Swapping residues in a minibinder against a bacterial PTS EIIA type-2 domain-containing protein

Target sequence: MKLYELLSESGFIVDLKSKKKNEILKNMVSLLAKKNDFDEEEVLNGIMTRESIMSTGLGQGVAIPHTKAKSAKKVIVGFARFKNGIDFDAIDGEPVHLVFMVIVPQDATMSQIKILARISRLLKHNYIRERLKTQKTKEEILGFIMEEEERHLPH

Starting binder: MKIKEIKKEAKEAQKKFEEDLEEMFEVIEEFGDEDSQPDAMQVFRFLVFDLFEDFKEPIKEAIKKAKK

Modelled complex:
Amino acid sequence: MKLYELLSESGFIVDLKSKKKNEILKNMVSLLAKKNDFDEEEVLNGIMTRESIMSTGLGQGVAIPHTKAKSAKKVIVGFARFKNGIDFDAIDGEPVHLVFMVIVPQDATMSQIKILARISRLLKHNYIRERLKTQKTKEEILGFIMEEEERHLPH
Amino acid sequence: MKIKEIKKEAKEAQKKFEEDLEEMFEVIEEFGDEDSQPDAMQVFRFLVFDLFEDFKEPIKEAIKKAKK
């Protein structure tokens, strides 16, 4: 289960200008719903419910909003980038620039844990976070993710 | 009768939680770098809330069914 495959098959790579956390989460769910077969209301509610327990802004400019959904048939990942940063209520109090949204089937706890950990392990590297913020095209971003995932997470 | 069903669901949820927690620790151990941000403890806190929700859900459902 490779992050770059999920992004290329069922996800998106976009730059967004939304300022408000809830608008951003709604926007990302809507974008994923256009390409994937799931109930948009169920997923948005799941995302918002998980976020209310403890922010998924895990620090260093990264957030990984996520949920399980009964209507989801596979793991789905979307990526949004915010040049100036947004207030995501991150645990370190800093703006978030990189948001990976993760949707998994209801019975896929281990898939959820593994993909969240995989994203976290990749983004612990400062040079990766910086390069993701400055790449120009979707193809460059996806190629960079593929390259770094293979370098750091070969299995 | 109804309490026995809730107890059964709770025991099953506990066993699943313990299994998932063990696998989560195996995943966390692959980080290997104590000085990295986010560190292993932050990632653990981040993931454990998801496991708690998985634990609570079947118990909540059993309680609802006991009310008929």

Nothing here was measured in a lab: all structures and outcomes are computed predictions.

Mutant 1. The swaps p.Lys16Tyr and p.Asp50Glu seem, in the prediction, to hurt binding. In the starting design, our baseline, Lys16 only grazes target Thr109, while Asp50 forms a salt bridge with target Arg50 and a hydrogen bond with target His66. The mutant cannot be placed reliably, so its contacts are unknown. Glutamate keeps the charge but reaches farther, which might disturb that arrangement.

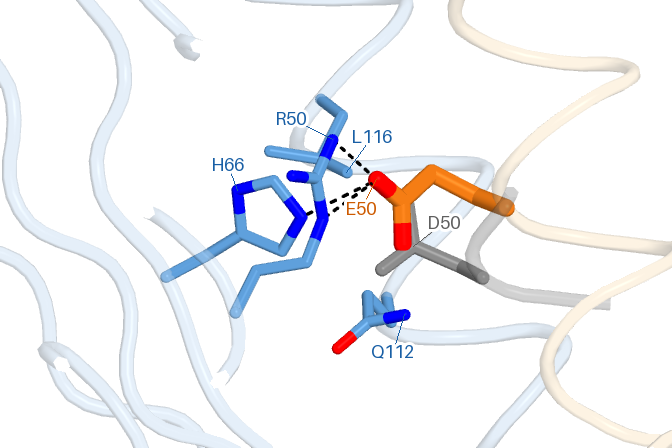
The p.Asp50Glu swap near target Arg50, His66 and Gln112, with the old side chain gray, the new one orange and target residues blue. Throughout, dashed lines are the polar contacts of just the one model drawn; the discussion ignores those that don't recur across predictions.

Mutant 2. With p.Lys16Met and p.Asp50Glu, the modelled interface is plausibly less stable. Again no trustworthy pose emerges. The shared Glu50 is a natural suspect, given the aspartate's polar contacts, but both mutants also remove the binder's Lys16, so the effects cannot be separated.

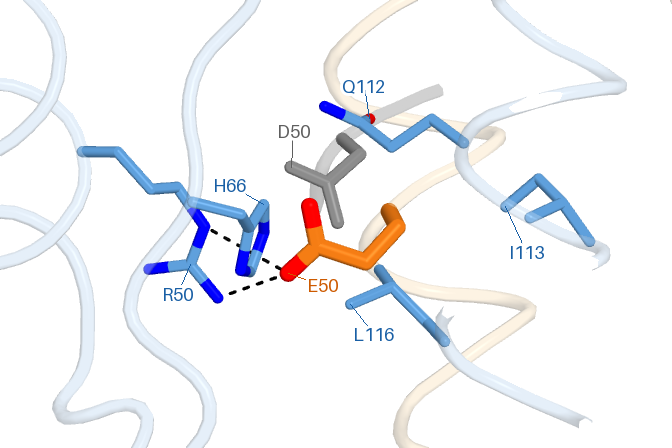
The p.Asp50Glu swap among target Arg50, His66, Ile113 and Leu116.

Mutant 3. The variant with p.Asp39Met and p.Phe46Ile is expected to bind far more strongly than the baseline. Asp39, in the binder's second helix, had no lasting contact; methionine reaches target Leu58, Val62, Leu123 and Lys124, a largely greasy patch that should suit it better than a carboxylate. Ile46 keeps target Thr56 and Ile64 but gives up phenylalanine's contacts with Arg50, Leu58, His66 and Leu116. Binder Val43 now meets target Leu58 and Ser120, so the smaller residue may let the helix settle differently. Both swaps enter the baseline.

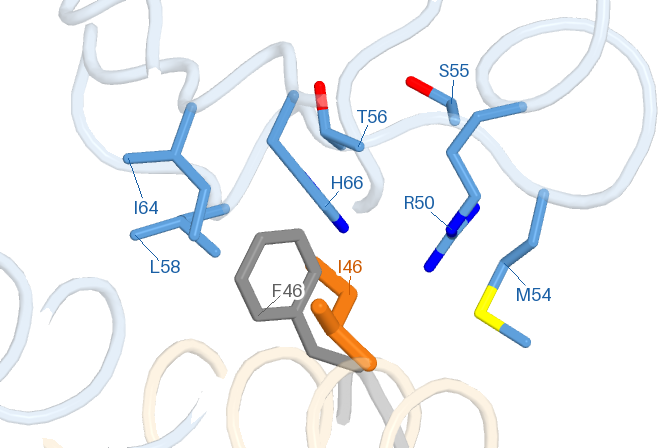
The p.Phe46Ile swap beside target Thr56, Leu58, Ile64 and His66.

Mutant 4. Together, p.Glu23Trp and p.Gln42Arg are predicted to reduce affinity. Trp23, in the binder's first helix, lies against target Met110, Ile113 and Lys114, but cannot make glutamate's salt bridge to target Arg121. Arg42 stays against target Leu58 and Ile91, shifting glutamine's hydrogen bond from the backbone of Ser55 to that of Leu58. Both swaps make the binder more positive, perhaps a poor match for a site rich in lysine and arginine.

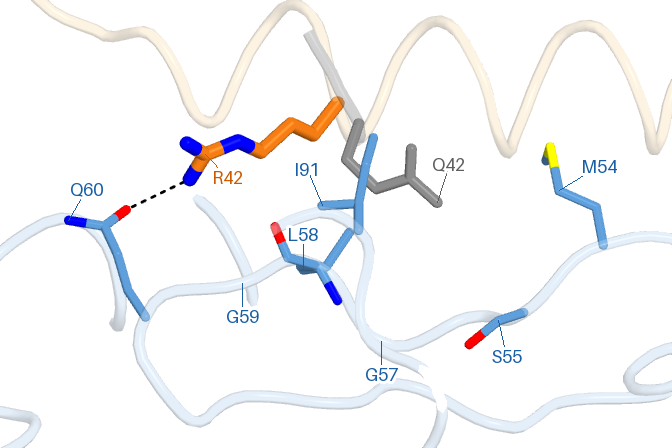
The p.Gln42Arg swap near target Ser55, Leu58 and Ile91.

Mutant 5. The pair p.Phe52Leu and p.Ile59Asp appears to hurt predicted binding badly. Neither binder position touches the target consistently, before or after, so contacts do not explain it. Possibly these hydrophobic residues support the binder's own fold, where aspartate would be costly to bury and is poor at forming helices.

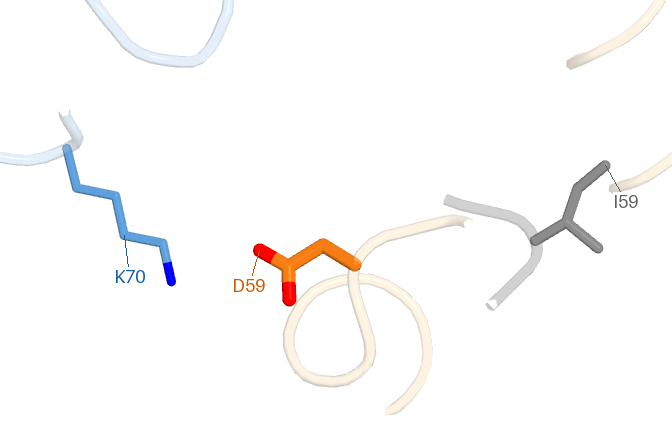
The p.Ile59Asp swap with target Lys70, the old binder laid onto the new pose.

Mutant 6. After p.Ile46Gly and p.Glu57Thr, the computed interface looks less stable. Ile46 rested on target Thr56 and Ile64, whereas glycine only skims Arg50 and Met54. Binder position 57 loses just a faint contact with target Gln106. The likelier cause is the missing side chain at 46, since glycine leaves a gap and loosens a helix.

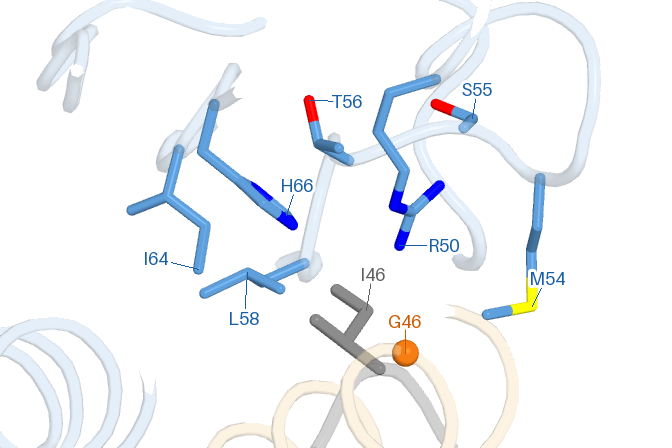
The p.Ile46Gly swap by target Arg50, Met54, Thr56 and Ile64.

Mutant 7. The p.Asp20His and p.Leu47Met variant will presumably bind more weakly than the baseline in this modelling. His20 trades aspartate's hydrogen bond with target Ser111 for one to the Met110 backbone, and touches Thr109, Met110 and Ile113. Met47 keeps target Leu116 but exchanges Ile113 for Ala117. Aspartate may suit the start of this target helix, where negative charge is generally welcome, or branched leucine may fit better than flexible methionine.

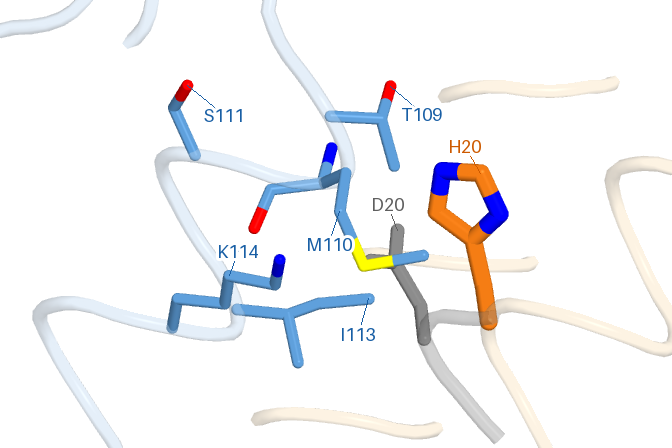
The p.Asp20His swap alongside target Thr109, Met110, Ser111 and Ile113.

Mutant 8. Combining p.Lys16Pro with p.Glu57Asp is predicted to lower affinity. Binder Lys16 and Glu57 merely brushed target Ala108 and Gln106, respectively, and neither replacement holds a contact. Such small losses explain little. Proline lacks the backbone NH needed for helical hydrogen bonding, so it may distort the binder's first helix.

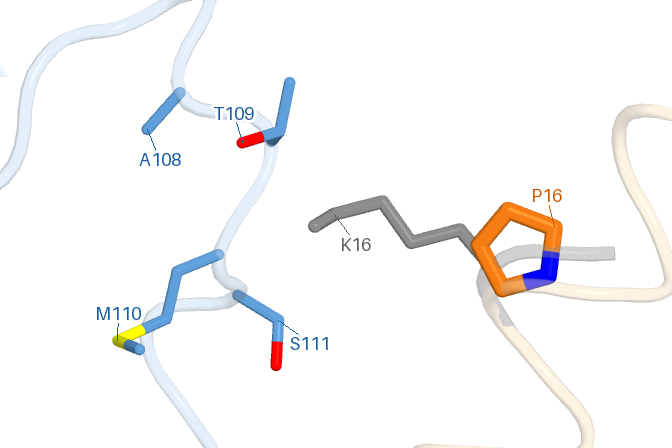
The p.Lys16Pro swap near target Ala108 and Thr109.

Mutant 9. The swaps p.Asp20Ser and p.Asp35Val look harmful to predicted binding. Ser20 loses the hydrogen bond to target Ser111 and keeps only light contact around Ile113. Position 35, in the binder's loop, has no regular partner either way. The outcome holds despite a new salt bridge from binder Glu34 to target Lys124. As with His20, removing aspartate's charge may matter, though here two acids go at once.

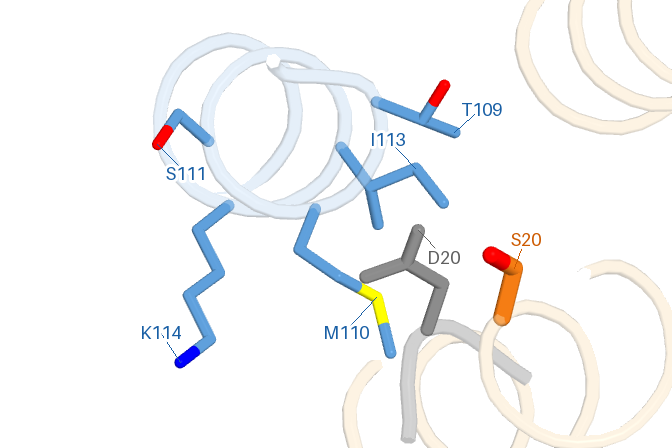
The p.Asp20Ser swap next to target Met110, Ser111 and Ile113.

Mutant 10. The predicted interface with p.Lys16Tyr and p.Asp54Tyr is plausibly much less stable. Binder Asp54 had a salt bridge to target Lys68 and a hydrogen bond to target Gln112; the mutant has no dependable placement. A large ring may not fit at 54, but Tyr16 also appeared in mutant 1, which was equally hard to place.

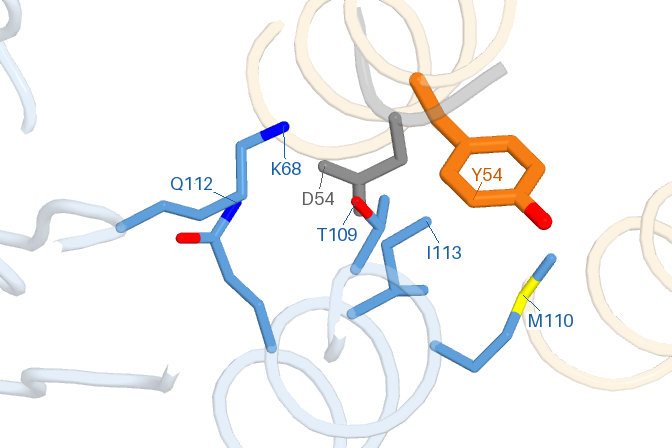
The p.Asp54Tyr swap among target Lys68, Thr109 and Gln112.

Mutant 11. The variant carrying p.Pro38Ser and p.Asp54Lys is expected to bind much more weakly than the baseline. Binder position 38 gives up only a glancing contact with target Leu58. Lys54 gains a hydrogen bond to target Thr109, but puts a positive charge beside target Lys68, where aspartate formed a salt bridge. Repulsion is the most natural reading.

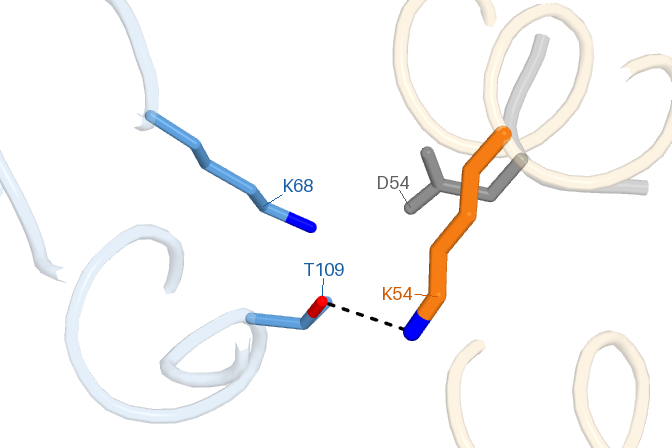
The p.Asp54Lys swap with target Lys68 and Thr109, the old binder laid onto the new pose.

Mutant 12. Together, p.Ser36Asn and p.Phe49Val are predicted to enhance affinity. Ser36 had no persistent partner in the baseline, while asparagine's longer amide reaches from the binder's loop to hydrogen-bond with target Gln60 and the backbone of Lys124. Val49 retains target Arg50 and Met54 but lets go of Ile53, which binder Glu53 picks up. Binder Gln42 and Ile46 also gain hydrogen bonds, to target Gly57 and Arg50 respectively. A better-anchored loop and a closer helix fit could both contribute. Both swaps are carried forward.

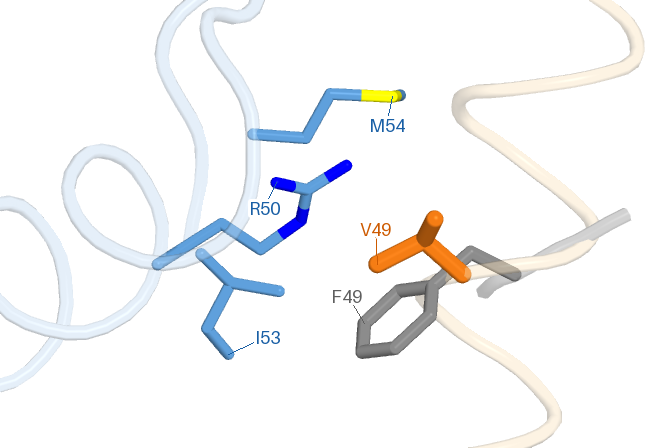
The p.Phe49Val swap facing target Arg50, Ile53 and Met54.

Mutant 13. Introducing p.Glu23Trp and p.Glu30Tyr seems to hurt computed binding. Trp23 touches target Met110 just as glutamate did, and Tyr30 leans on target Arg121, which Glu30 hardly reached. Contacts alone do not account for the decline. As in mutant 4, losing negative charge near target Lys114 and Arg121 may outweigh any benefit from aromatic rings.

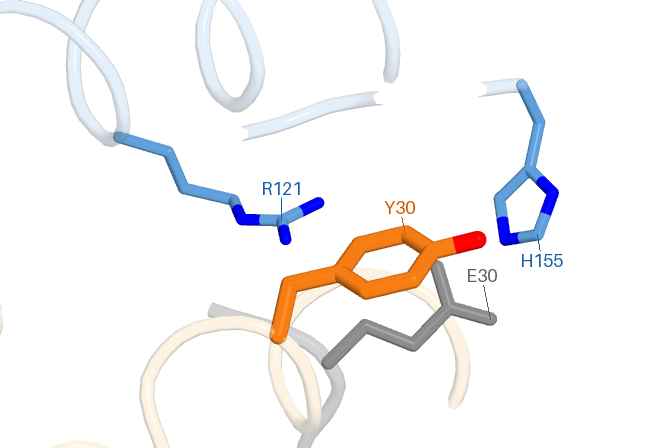
The p.Glu30Tyr swap near target Arg121 and His155.

Mutant 14. With p.Arg45Trp and p.Ile46Tyr, the modelled interface is likely less stable. Binder position 45 touches target Met54 either way. Tyr46 hydrogen-bonds to the backbone of target Ser55, Gly57 and Leu58, but isoleucine's backbone bond to target Arg50 disappears, as does the bond from binder Gln42 to Gly57. The ring may be displacing its neighbours, consistent with the earlier gain when Phe46 was replaced, though Trp45 could also contribute.

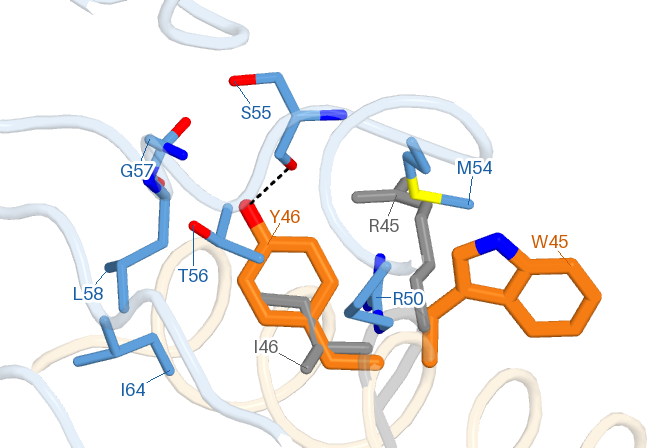
The p.Ile46Tyr and p.Arg45Trp swaps against target Met54, Ser55, Gly57 and Leu58.

Mutant 15. The p.Ile46Arg and p.Asp50Glu variant should, by prediction, bind far more weakly than the baseline. Arg46 bonds to the backbone of target Ser55 and Gly57 but abandons Thr56 and Ile64, and binder Met39 loses target Leu58. Glu50 keeps its links to target Arg50 and His66, so glutamate can make those contacts. That points toward the long, charged Arg46 in a largely nonpolar spot, without clearing Glu50.

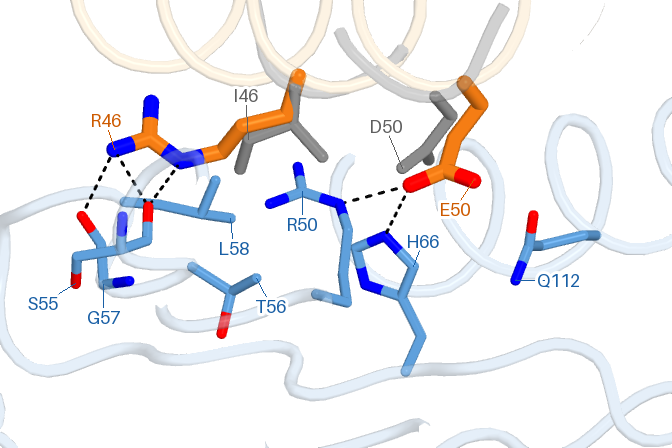
The p.Ile46Arg and p.Asp50Glu swaps near target Arg50, Ser55, Gly57 and His66.

Mutant 16. The swaps p.Val43Leu and p.Asp54Ala are predicted to raise affinity. Leu43 keeps target Ser120 and trades Leu58 for Ala117, while binder Ile46 takes up Leu58 and binder Val27 joins in at Ala117. Ala54 surrenders the salt bridge to target Lys68 and the hydrogen bond to Thr109, so neither is essential here. Better packing may compensate, and both new residues favor helices. The trouble with Tyr54 and Lys54 may thus have been bulk or positive charge. Both swaps join the baseline.

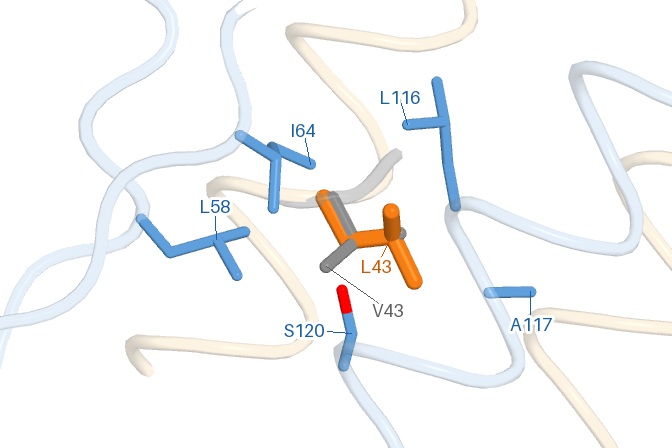
The p.Val43Leu swap among target Leu58, Ala117 and Ser120.

Mutant 17. The pair p.Val27Ile and p.Phe31Leu appears to weaken predicted binding. Val27 sat against target Ile113 and Ala117, which isoleucine only brushes. Leu31 keeps target Ser120 and Arg121 and the backbone hydrogen bond to Lys124, but no longer packs against that lysine. The binder's loop also rearranges: Asp33 replaces Asp35 as the partner of target Lys124, and Asn36 loses target Gln60. The phenyl ring may help hold this corner together.

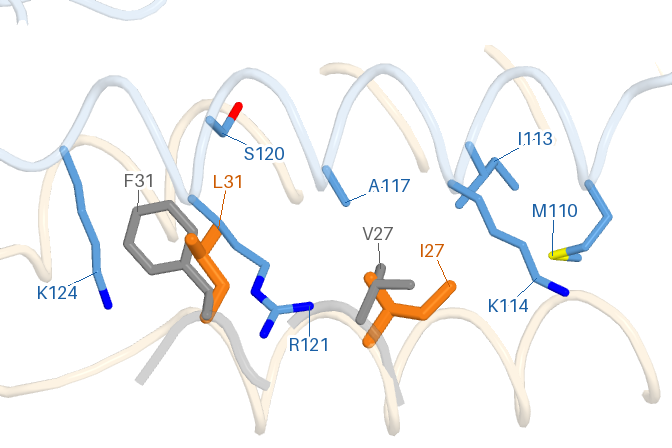
The p.Phe31Leu and p.Val27Ile swaps along target Ile113, Ala117, Arg121 and Lys124.

Mutant 18. After p.Val27Ile and p.Glu53Leu, the predicted interface is plausibly as stable as before. Ile27 moves from target Ile113 and Ala117 to Lys114, which also gains a salt bridge from binder Glu23. Leu53 touches target Ile53 as glutamate did. Since Ile27 is tolerated here, Leu31 becomes the likelier cause in mutant 17, unless Leu53 is masking a cost. The baseline stays.

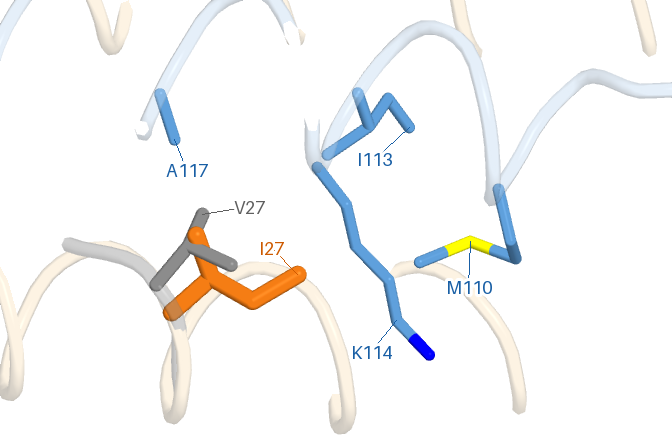
The p.Val27Ile swap beside target Ile113, Lys114 and Ala117.

The best design overall is mutant 16, with a confidently modelled interface and predicted binding far better than the start. It carries p.Ser36Asn, p.Asp39Met, p.Val43Leu, p.Phe46Ile, p.Phe49Val and p.Asp54Ala.

Final binder: MKIKEIKKEAKEAQKKFEEDLEEMFEVIEEFGDEDNQPMAMQLFRILVVDLFEAFKEPIKEAIKKAKK

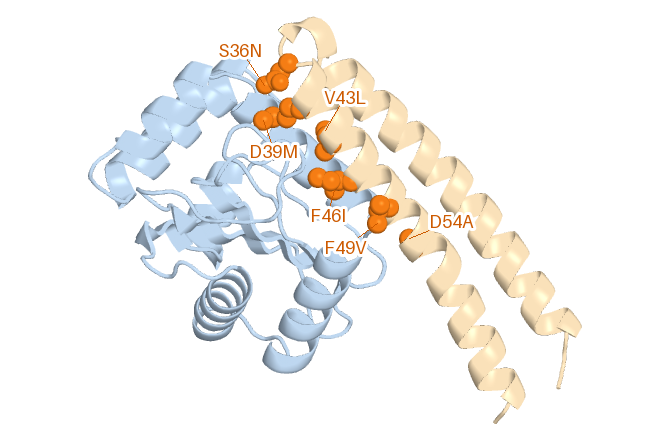
The whole final complex, target pale blue and binder pale orange, with side chains that differ from the start as orange spheres.

So what does this target want? Every swap came paired, so single-position preferences are inferences. The predictions favor moderately sized hydrophobic residues along the binder's second helix: Met39 on the target's Leu58 and Leu123 patch, Leu43 by Ala117, Ile46 against Thr56 and Ile64, Leu47 on Ile113 and Leu116, and Val49 by Met54. In the first helix they favor an aromatic Phe31 against target Arg121 and Lys124, with valine or isoleucine at 27.

Around that core, they favor binder Asp50 facing target Arg50 and His66, Asn36 and Gln42 hydrogen-bonding to the target's backbone, and acids at binder positions 20, 23 and 30. At binder position 54, a small alanine is enough.

They disfavor glycine, arginine or a large ring at binder position 46, bulk or positive charge at 54, and proline within the first helix. Binder Phe52 and Ile59 are best kept even though they make no lasting target contact. Extra contacts from a larger side chain often came with weaker predicted binding, so check what a swap costs its neighbours as well as what it gains.